# Reading an antibody interface on a bacterial GIY-YIG protein

The target, a bacterial GIY-YIG domain-containing protein: MRCFLYILKSLKDQEYYIGIAEDVEKRLKQHNAGKTFSTRSRRPFLLIYEEEHPTREAARKREMFLKSYAGVKEKRKIVNRIKNIGL

The starting antibody Fv: VH: EVQLVESGGGLVQPGGSLRLSCAASGFSLSTYPMHWVRQAPGKGLEWVASIIPQLGKTYYADSVKGRFTISADTSKNTAYLQMNSLRAEDTAVYYCARYSLSAEELGSLAYWGQGTLVTVSS VL: DIQMTQSPSSLSASVGDRVTITCRASQSISDYLAWYQQKPGKAPKLLIYSASYLASGVPSRFSGSRSGTDFTLTISSLQPEDFATYYCQQNYNFRWTFGQGTKVEIK

Predicted starting complex, target first:
């Protein structure tokens, strides 16, 4: 089953949140409705990036990479690209 | 399925005004940015304006800045282009379009409406 | 603004021909370039994104490449449905610019 890696920008603290979901718009609504404890205090969020993967396992591996020290350079590259196109 | 439907085009005199609409379905304008691109008859494509509704950010091509205003009503899932002080060179088919927020596809317009014709003529 | 100079402006070709269209950016834009196909009376259709990746549903006879600031769209064997106008677009920044287009006509 297809799964997405997504990146949100907190409009409260201007920092990012990386997650995975099968339905990103539904998940974004849950975050902004305060239904996710870990992000509740950082609302509201803007979806700035999504990336399709063929399985949840693949999306999870990508998420772990981008959250790790090894993925810092790539995460920064993605964020800079997003800023350059006006997001 | 993603769909974009423009409306509001027509014939208008120079100096006049017109408002175009872009009705979106299959996605939420509160989530994805929206863009206007125009094409004068027999000419190429020109980016006109962009909106990111959640941030209140708008961007305009220099050729329309100060005369055109892009806006969105997320409750109606509709974007608008208010065109004031129209000139003959604004005559074009106006398309609304958006890109996927996927990695390699950022800025590449995968989704387009059918276009609406604006004619500015005496 | 980044200027995109597209060549040729038009070309005539026969079914089965190899067709090459070029687009040059006035500055470095990395791989942030898309190609579009447009038929009369229709909206543009995305063919290639990020210089070389085929959009969903696009036939494999289409390919894109980059050498520095020079970008190439190639149709390896032209089909009847490929007679159209083609545009490049830089999306390196938010102020998008397009090439002036290349009309591919039946010889």
């Amino acid at each position: 089953m297809r799964c997405f890696l997504y990146i949100l920008k907190s409009l409260k603290d201007q920092e990012y949140y990386i997650g995975i979901a099968e339905d990103v718009e539904k998940r974004l609504k849950q975050h902004n409705a305060g239904k996710t404890f870990s992000t509740r205090s950082r609302r509201p969020f803007l979806l700035i990036y999504e990336e399709e993967h063929p399985t949840r396992e693949a999306a999870r591996k990508r998420e772990m990479f981008l959250k790790s020290y090894a993925g810092v350079k790539e995460k920064r590259k993605i964020v800079n690209r997003i800023k350059n196109i006006g997001l | 399925e993603v769909q974009l439907v423009e409306s509001g085009g027509g014939l208008v005199q120079p100096g006049g005004s017109l408002r175009l609409s872009c009705a979106a379905s299959g996605f939420s304008l509160s989530t994805y940015p929206m863009h206007w691109v125009r094409q004068a008859p027999g000419k190429g494509l020109e980016w006109v304006a962009s909106i990111i509704p959640q941030l209140g950010k708008t961007y305009y091509a220099d050729s329309v800045k100060g005369r055109f205003t892009i806006s969105a009503d997320t409750s109606k899932n509709t974007a608008y282009l208010q065109m004031n002080s129209l000139r003959a060179e604004d005559t074009a088919v106006y398309y609304c379009a958006r890109y996927s927020l996927s990695a390699e596809e950022l800025g590449s317009l995968a989704y387009w409406g059918q276009g609406t014709l604006v004619t500015v003529s005496s | 603004d980044i200027q995109m100079t597209q060549s040729p402006s038009s070309l005539s070709a026969s079914v089965g021909d190899r067709v090459t269209i070029t687009c040059r950016a006035s500055q470095s834009i990395s791989d942030y370039l898309a190609w579009y196909q447009q038929k009369p009376g229709k909206a543009p259709k995305l063919l290639i994104y990020s210089a070389s990746y085929l959009a969903s549903g696009v036939p494999s006879r289409f390919s894109g490449s980059r050498s520095g600031t020079d970008f190439t769209l190639t149709i390896s064997s032209l089909q009847p449905e490929d007679f159209a106008t083609y545009y490049c677009q830089q999306n390196y920044n938010f102020r998008w610019t397009f090439g002036q287009g290349t009309k591919v006509e039946i010889k």

The site centers on a target strand running through Leu46, Leu47, Ile48, Tyr49 and Glu50, with helical Glu25 on one side and the C-terminal Arg81, Asn84, Ile85, Gly86 and Leu87 on the other. Numbering is sequential along each chain. Antibody residues are marked VH or VL, and unmarked residues are the target's.

All structures and rankings here are computed predictions, not laboratory measurements. Each variant is built on and compared with the reference, the best design so far.

## 1. VH Q54M

What happens when methionine replaces glutamine in CDR-H2?

Result: The variant ranks higher and becomes the reference. VH Gln54 packs against Leu46, while methionine reaches both Leu46 and Leu11. A nonpolar side chain probably suits these leucines better than an amide does.

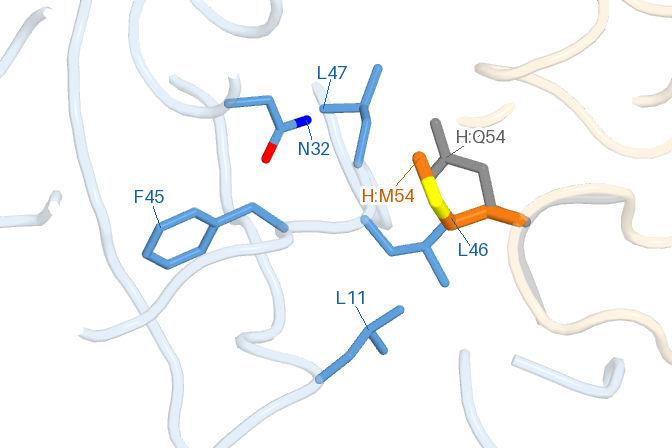
VH Q54M near Leu11 and Leu46, with the old side chain gray, the new one orange and target residues blue. These views use one predicted model apiece and draw its polar contacts as dashes; a bond that most other predictions lack is treated as absent in the text.

## 2. VH S28T

Does an extra methyl group matter here in CDR-H1?

Result: The ranking holds level, so the reference stays. Threonine keeps serine's backbone hydrogen bond to Glu25 and adds another, but VH Thr31 loses its own. Bonding around Glu25 seems merely redistributed.

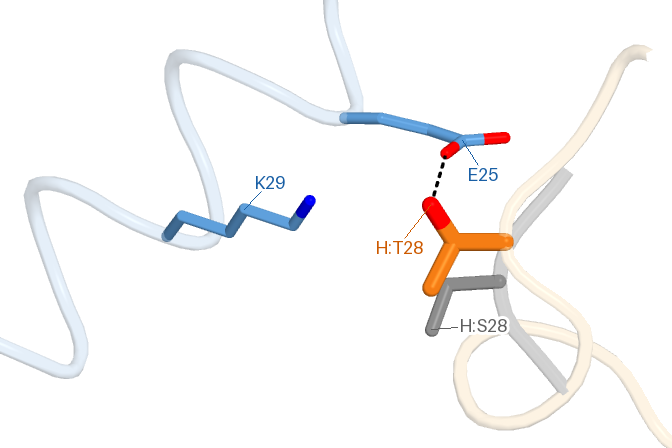
VH S28T near Glu25 and Lys29.

## 3. VH G26F

How does an aromatic ring fare in place of a CDR-H1 glycine?

Result: It ranks about the same and is not kept. Both residues only graze Glu25, suggesting that the ring finds nothing to pack against.

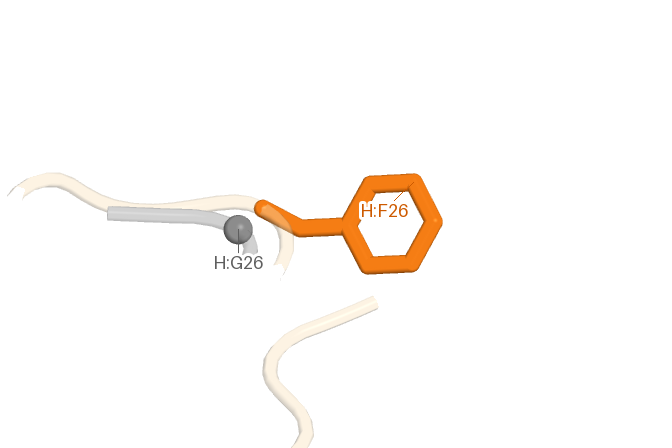
VH G26F, with no target residue close enough to be drawn.

## 4. VH Y32K

What follows from trading a CDR-H1 tyrosine for a positive charge?

Result: This variant ranks lower and is dropped. VH Tyr32 packs on Glu25 and Leu47 and hydrogen-bonds to Glu50. Lysine offers only a salt bridge to Glu25, and VH Ser28 and VH Thr31 lose contacts too. One charge pair apparently cannot replace that network.

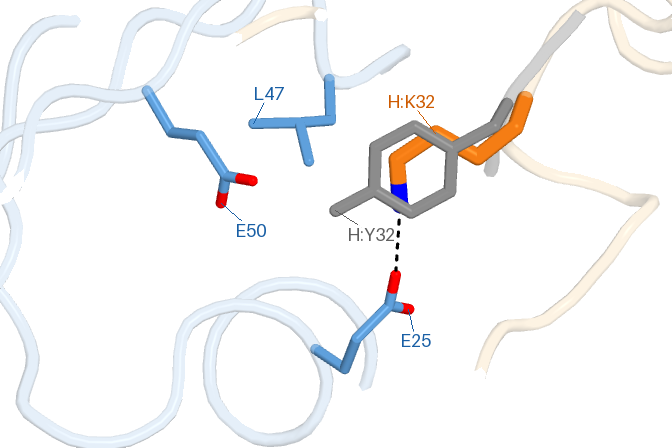
VH Y32K near Glu25, Leu47 and Glu50.

## 5. VH Y32R/L106D and VL N93T

What do two new charges in VH do alongside a CDR-L3 threonine?

Result: The design ranks far lower and is discarded. No reliable bound arrangement is predicted. The mutations remove VH Tyr32 and put a charge where VH Leu106 packs on Tyr49 and Ile85, while VL Asn93 only brushes Asn84. Either VH change could be costly, but the blame cannot be divided.

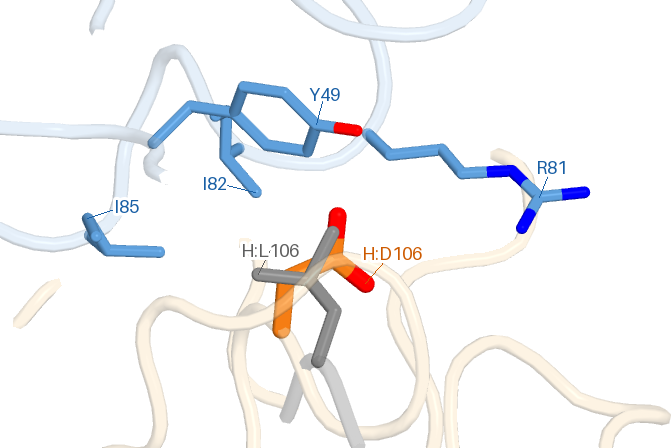
VH L106D near Tyr49, Arg81, Ile82 and Ile85.

## 6. VL Y32R

How does arginine compare with tyrosine in CDR-L1?

Result: Arginine ranks lower, leaving the reference in place. Like tyrosine it packs against Arg81, but it brings two positive charges together, a likely source of repulsion. VH Ala103 also loses its backbone bond to Glu50.

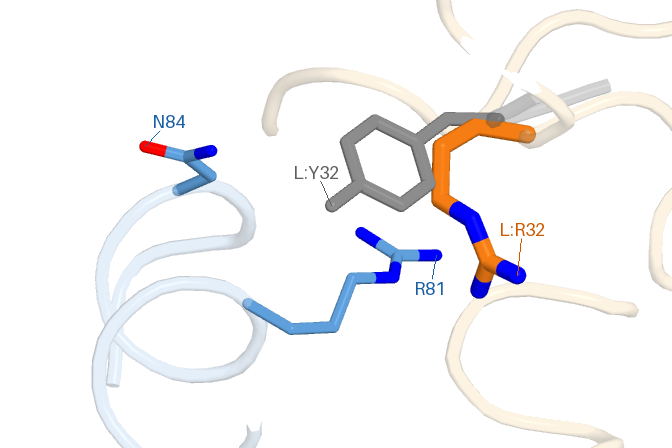
VL Y32R near Arg81 and Asn84.

## 7. VH Y32V

What if the CDR-H1 tyrosine becomes small and nonpolar?

Result: The variant ranks far lower and is set aside. Valine makes no stable target contact, and VH Thr31 loses its hold on Glu25 and Leu47. Valine is probably too short to span the space that tyrosine fills.

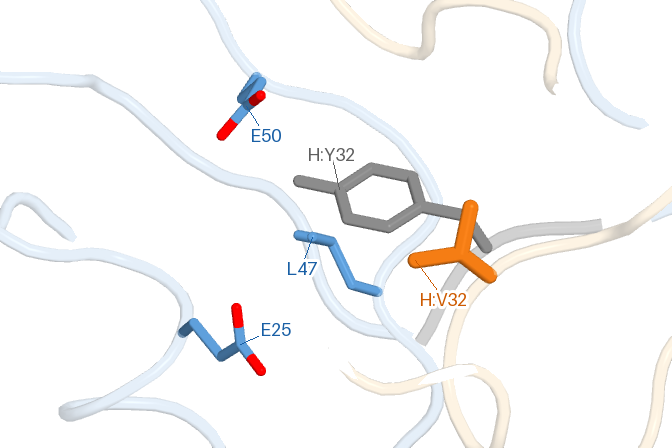
VH Y32V near Glu25, Leu47 and Glu50.

## 8. VH Y99Q

What is the effect of exchanging a CDR-H3 ring for an amide?

Result: Glutamine ranks higher and joins the reference. VH Tyr99 packs on Ile85 and hydrogen-bonds to its backbone, whereas glutamine hardly reaches it. VH Met54 also loses Leu11. The contacts do not explain this gain.

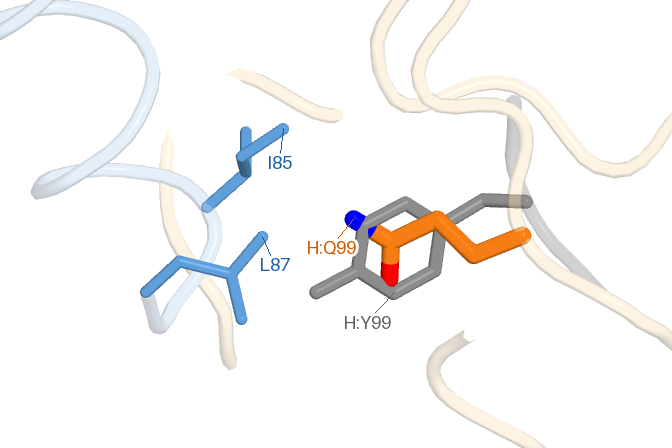
VH Y99Q near Ile85 and Leu87.

## 9. VH F27L/S28I/Y32F

How does CDR-H1 respond to three nonpolar replacements?

Result: Together they rank far lower, and none is kept. VH Leu27 loses a marginal contact, and VH Ile28 packs on Glu25 without serine's backbone bond. VH Phe32, lacking the hydroxyl, loses Glu50 and only skims Leu47. That fits a need for tyrosine, though this variant does not isolate it.

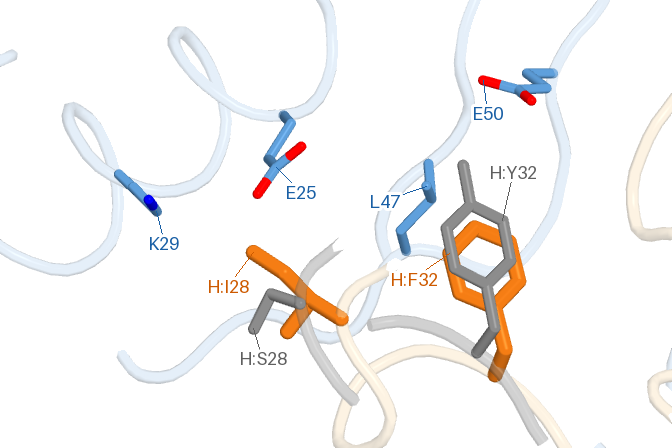
VH Y32F and VH S28I near Glu25, Lys29, Leu47 and Glu50.

## 10. VH S28N

Does it matter whether this CDR-H1 position carries a hydroxyl or an amide?

Result: The two rank about equally, and serine stays. The bond to Glu25 uses the antibody's backbone, which may be why serine, threonine and asparagine all serve.

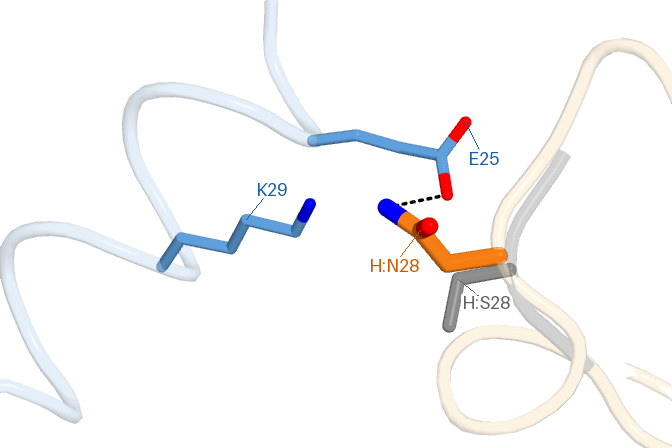
VH S28N near Glu25 and Lys29.

## 11. VH L101F/G107T

What does added bulk at two CDR-H3 positions do?

Result: The pair ranks lower and is not adopted. VH Phe101 keeps leucine's contacts with Leu47, Ile48 and Glu50 and adds Tyr49 and Leu87, while VH Thr107 remains peripheral. However, VH Leu106 loses Ile85 and VL Asn91 loses a bond to Arg81. Either larger residue may be displacing its neighbors.

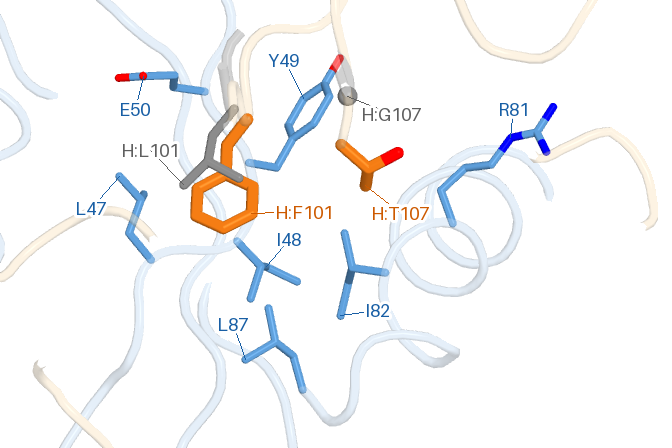
VH L101F/G107T near Leu47, Ile48, Tyr49, Arg81, Ile82 and Leu87.

## 12. VL F94R

How does a charged side chain fare in place of CDR-L3's phenylalanine?

Result: The ranking barely moves, and the reference stands. Arginine preserves the backbone bond to Asn84 and the packing on Ile85 and Gly86, so an aromatic ring seems unnecessary here.

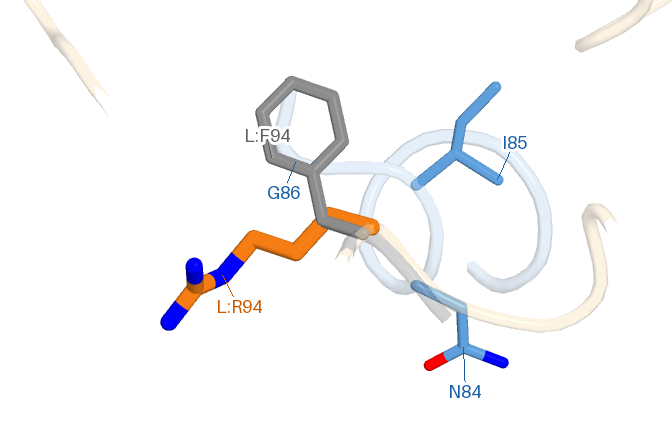
VL F94R near Asn84, Ile85 and Gly86.

## 13. VH F27I/L55I

What comes of placing isoleucine in both CDR-H1 and CDR-H2?

Result: This variant ranks alongside the reference without replacing it. VH position 27 stays at the fringe of Glu25. VH Ile55 keeps Leu11 but loses Leu46, while VH Tyr59 gains contacts with Gly86, perhaps compensating.

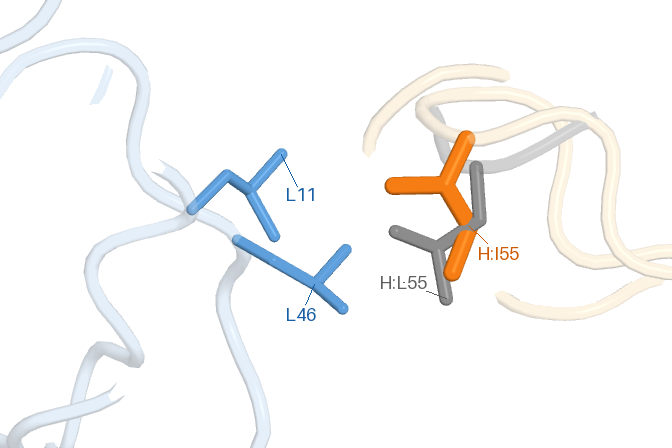
VH L55I near Leu11 and Leu46.

## 14. VH T31F/S102R and VL F94Y

What happens with larger residues in CDR-H1, CDR-H3 and CDR-L3?

Result: The rank is essentially unchanged, so nothing carries forward. VH Phe31 keeps Glu25 but trades Leu47 for Leu28 and Lys29. VH Arg102, replacing a barely engaged serine, packs on Phe4 and Glu50 and forms a salt bridge with Glu52, yet sits near positively charged Arg2. VL Tyr94 loses the backbone bond to Asn84. Gains and losses may cancel.

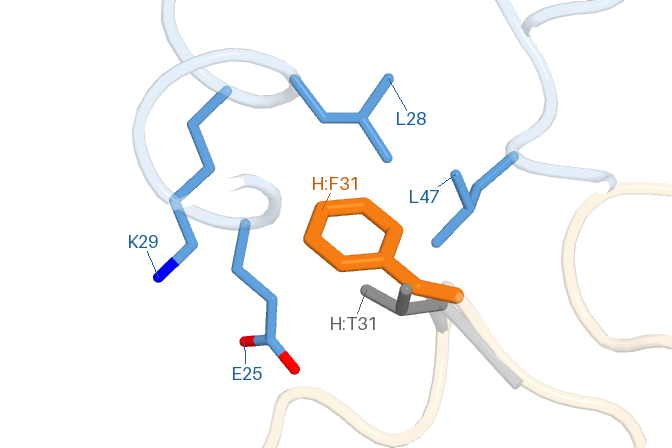
VH T31F near Glu25, Leu28, Lys29 and Leu47.

## 15. VH Y32S/L101V and VL Y32F

How does the design respond when three side chains shrink?

Result: It ranks far lower and is abandoned. VH Val101 keeps the strand contacts and VL Phe32 still packs on Arg81, but VH Ser32 has no lasting target contact. Given the earlier valine variant, losing VH Tyr32 is the likeliest cause, though not an isolated one.

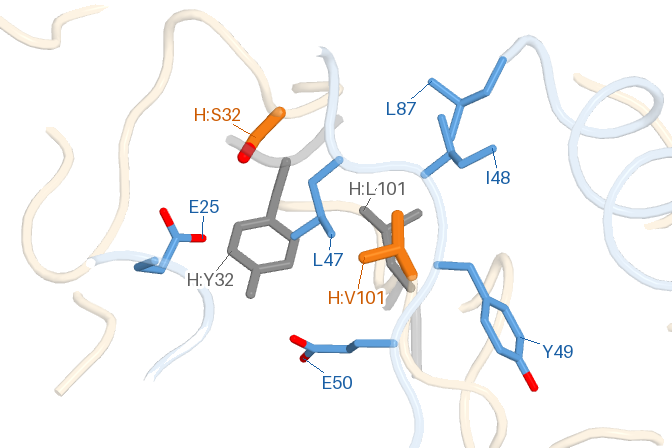
VH Y32S/L101V near Glu25, Leu47, Ile48, Tyr49 and Glu50.

## 16. VL N93G

What happens when a CDR-L3 side chain is removed altogether?

Result: Glycine ranks higher, giving a new reference. Where asparagine only brushes Asn84, glycine bonds to it backbone to backbone. VL Tyr32 also engages Asn84, and VL Asp31 forms a salt bridge with Arg81, which loses its bonds to VH Leu106 and VL Asn91. Glycine's flexibility plausibly permits this rearrangement.

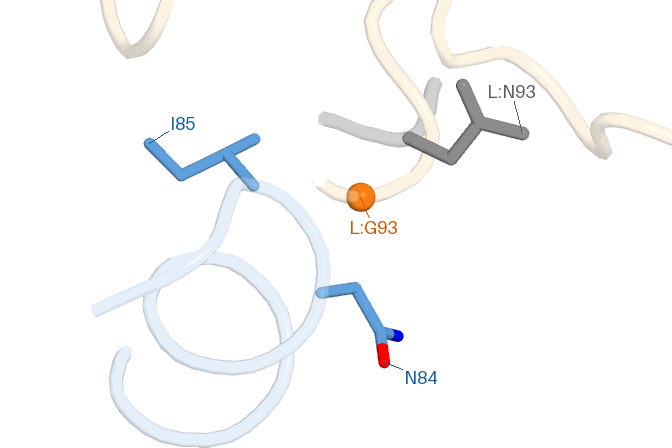
VL N93G near Asn84 and Ile85.

## 17. VH L29V/A103S and VL F94T

How do a shorter CDR-H1 residue and two new hydroxyls fare?

Result: The combination ranks higher, and all three enter the reference. VH position 29 still makes no steady contact. VH Ser103 repeats alanine's packing on Tyr49 and Glu51 and its backbone bond to Glu50, while VL Thr94 largely withdraws from Gly86. These contacts reveal neither the reason nor the mutation responsible.

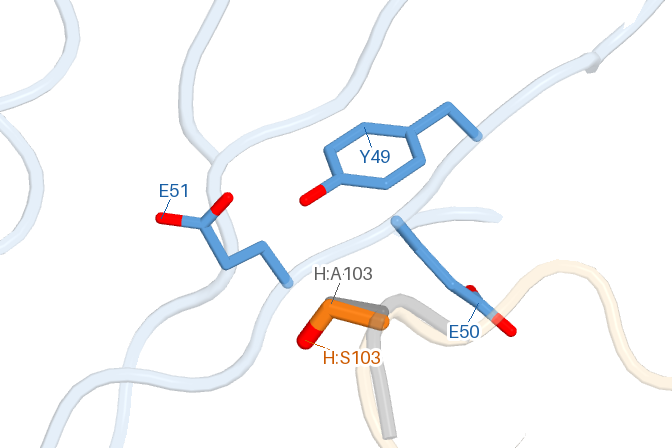
VH A103S near Tyr49, Glu50 and Glu51.

## 18. VH P53I and VL W96Y

What follows from replacing a CDR-H2 proline and a CDR-L3 tryptophan?

Result: The variant ranks higher, and both mutations are kept. Neither original residue touches the target consistently, nor does VH Ile53. VL Tyr96 hydrogen-bonds to the Ile85 backbone, VL Gly93 adds a backbone bond to Gly86, and VH Leu101 reaches Leu87. The tyrosine hydroxyl is a plausible contributor, but it is not tested alone.

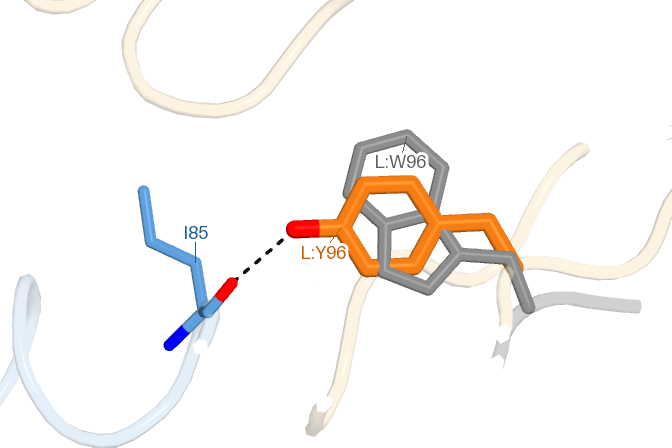
VL W96Y near Ile85.

## What this target wants

The best design carries VH L29V/P53I/Q54M/Y99Q/A103S and VL N93G/F94T/W96Y. It ranks far higher than the start, with a confidently predicted interface.

Its sequence: VH: EVQLVESGGGLVQPGGSLRLSCAASGFSVSTYPMHWVRQAPGKGLEWVASIIIMLGKTYYADSVKGRFTISADTSKNTAYLQMNSLRAEDTAVYYCARQSLSSEELGSLAYWGQGTLVTVSS VL: DIQMTQSPSSLSASVGDRVTITCRASQSISDYLAWYQQKPGKAPKLLIYSASYLASGVPSRFSGSRSGTDFTLTISSLQPEDFATYYCQQNYGTRYTFGQGTKVEIK

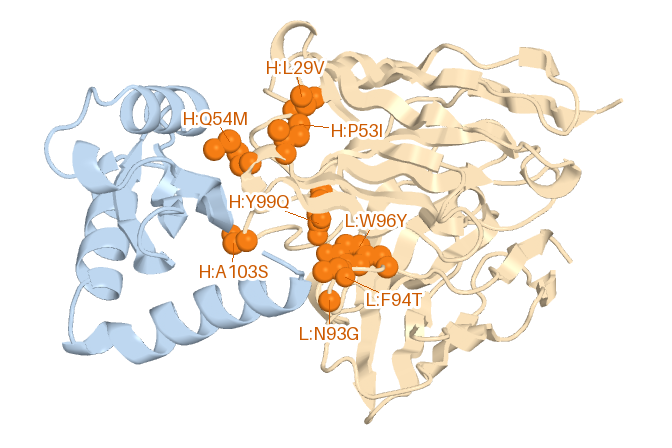
The final complex, with the target pale blue, the antibody pale orange and side chains that differ from the start as orange spheres.

Along the strand, the predictions favor VH Tyr32, whose ring covers Leu47 and whose hydroxyl reaches Glu50, with VH Ser28 and VH Thr31 bonding to Glu25. They favor nonpolar VH Met54 and VH Leu55 at the Leu46 and Leu11 patch. VH Leu101 and VH Ser103 pair with the Glu50 backbone, and VH Leu106 packs between Tyr49, Arg81 and Ile82.

At the C-terminus, they favor acidic VL Asp31 and aromatic VL Tyr32 beside Arg81, with flexible VL Gly93 and possibly VL Tyr96 bonding to the backbone from Asn84 to Gly86. Glutamine is preferred to tyrosine at VH position 99, while VH positions 26 and 28 and VL position 94 tolerate the single changes tried.

The predictions argue against replacing VH Tyr32, since every variant lacking it ranks lower, and against a positive charge facing Arg81. Enlarging VH positions 101 and 107 together is also disfavored, despite the added contacts.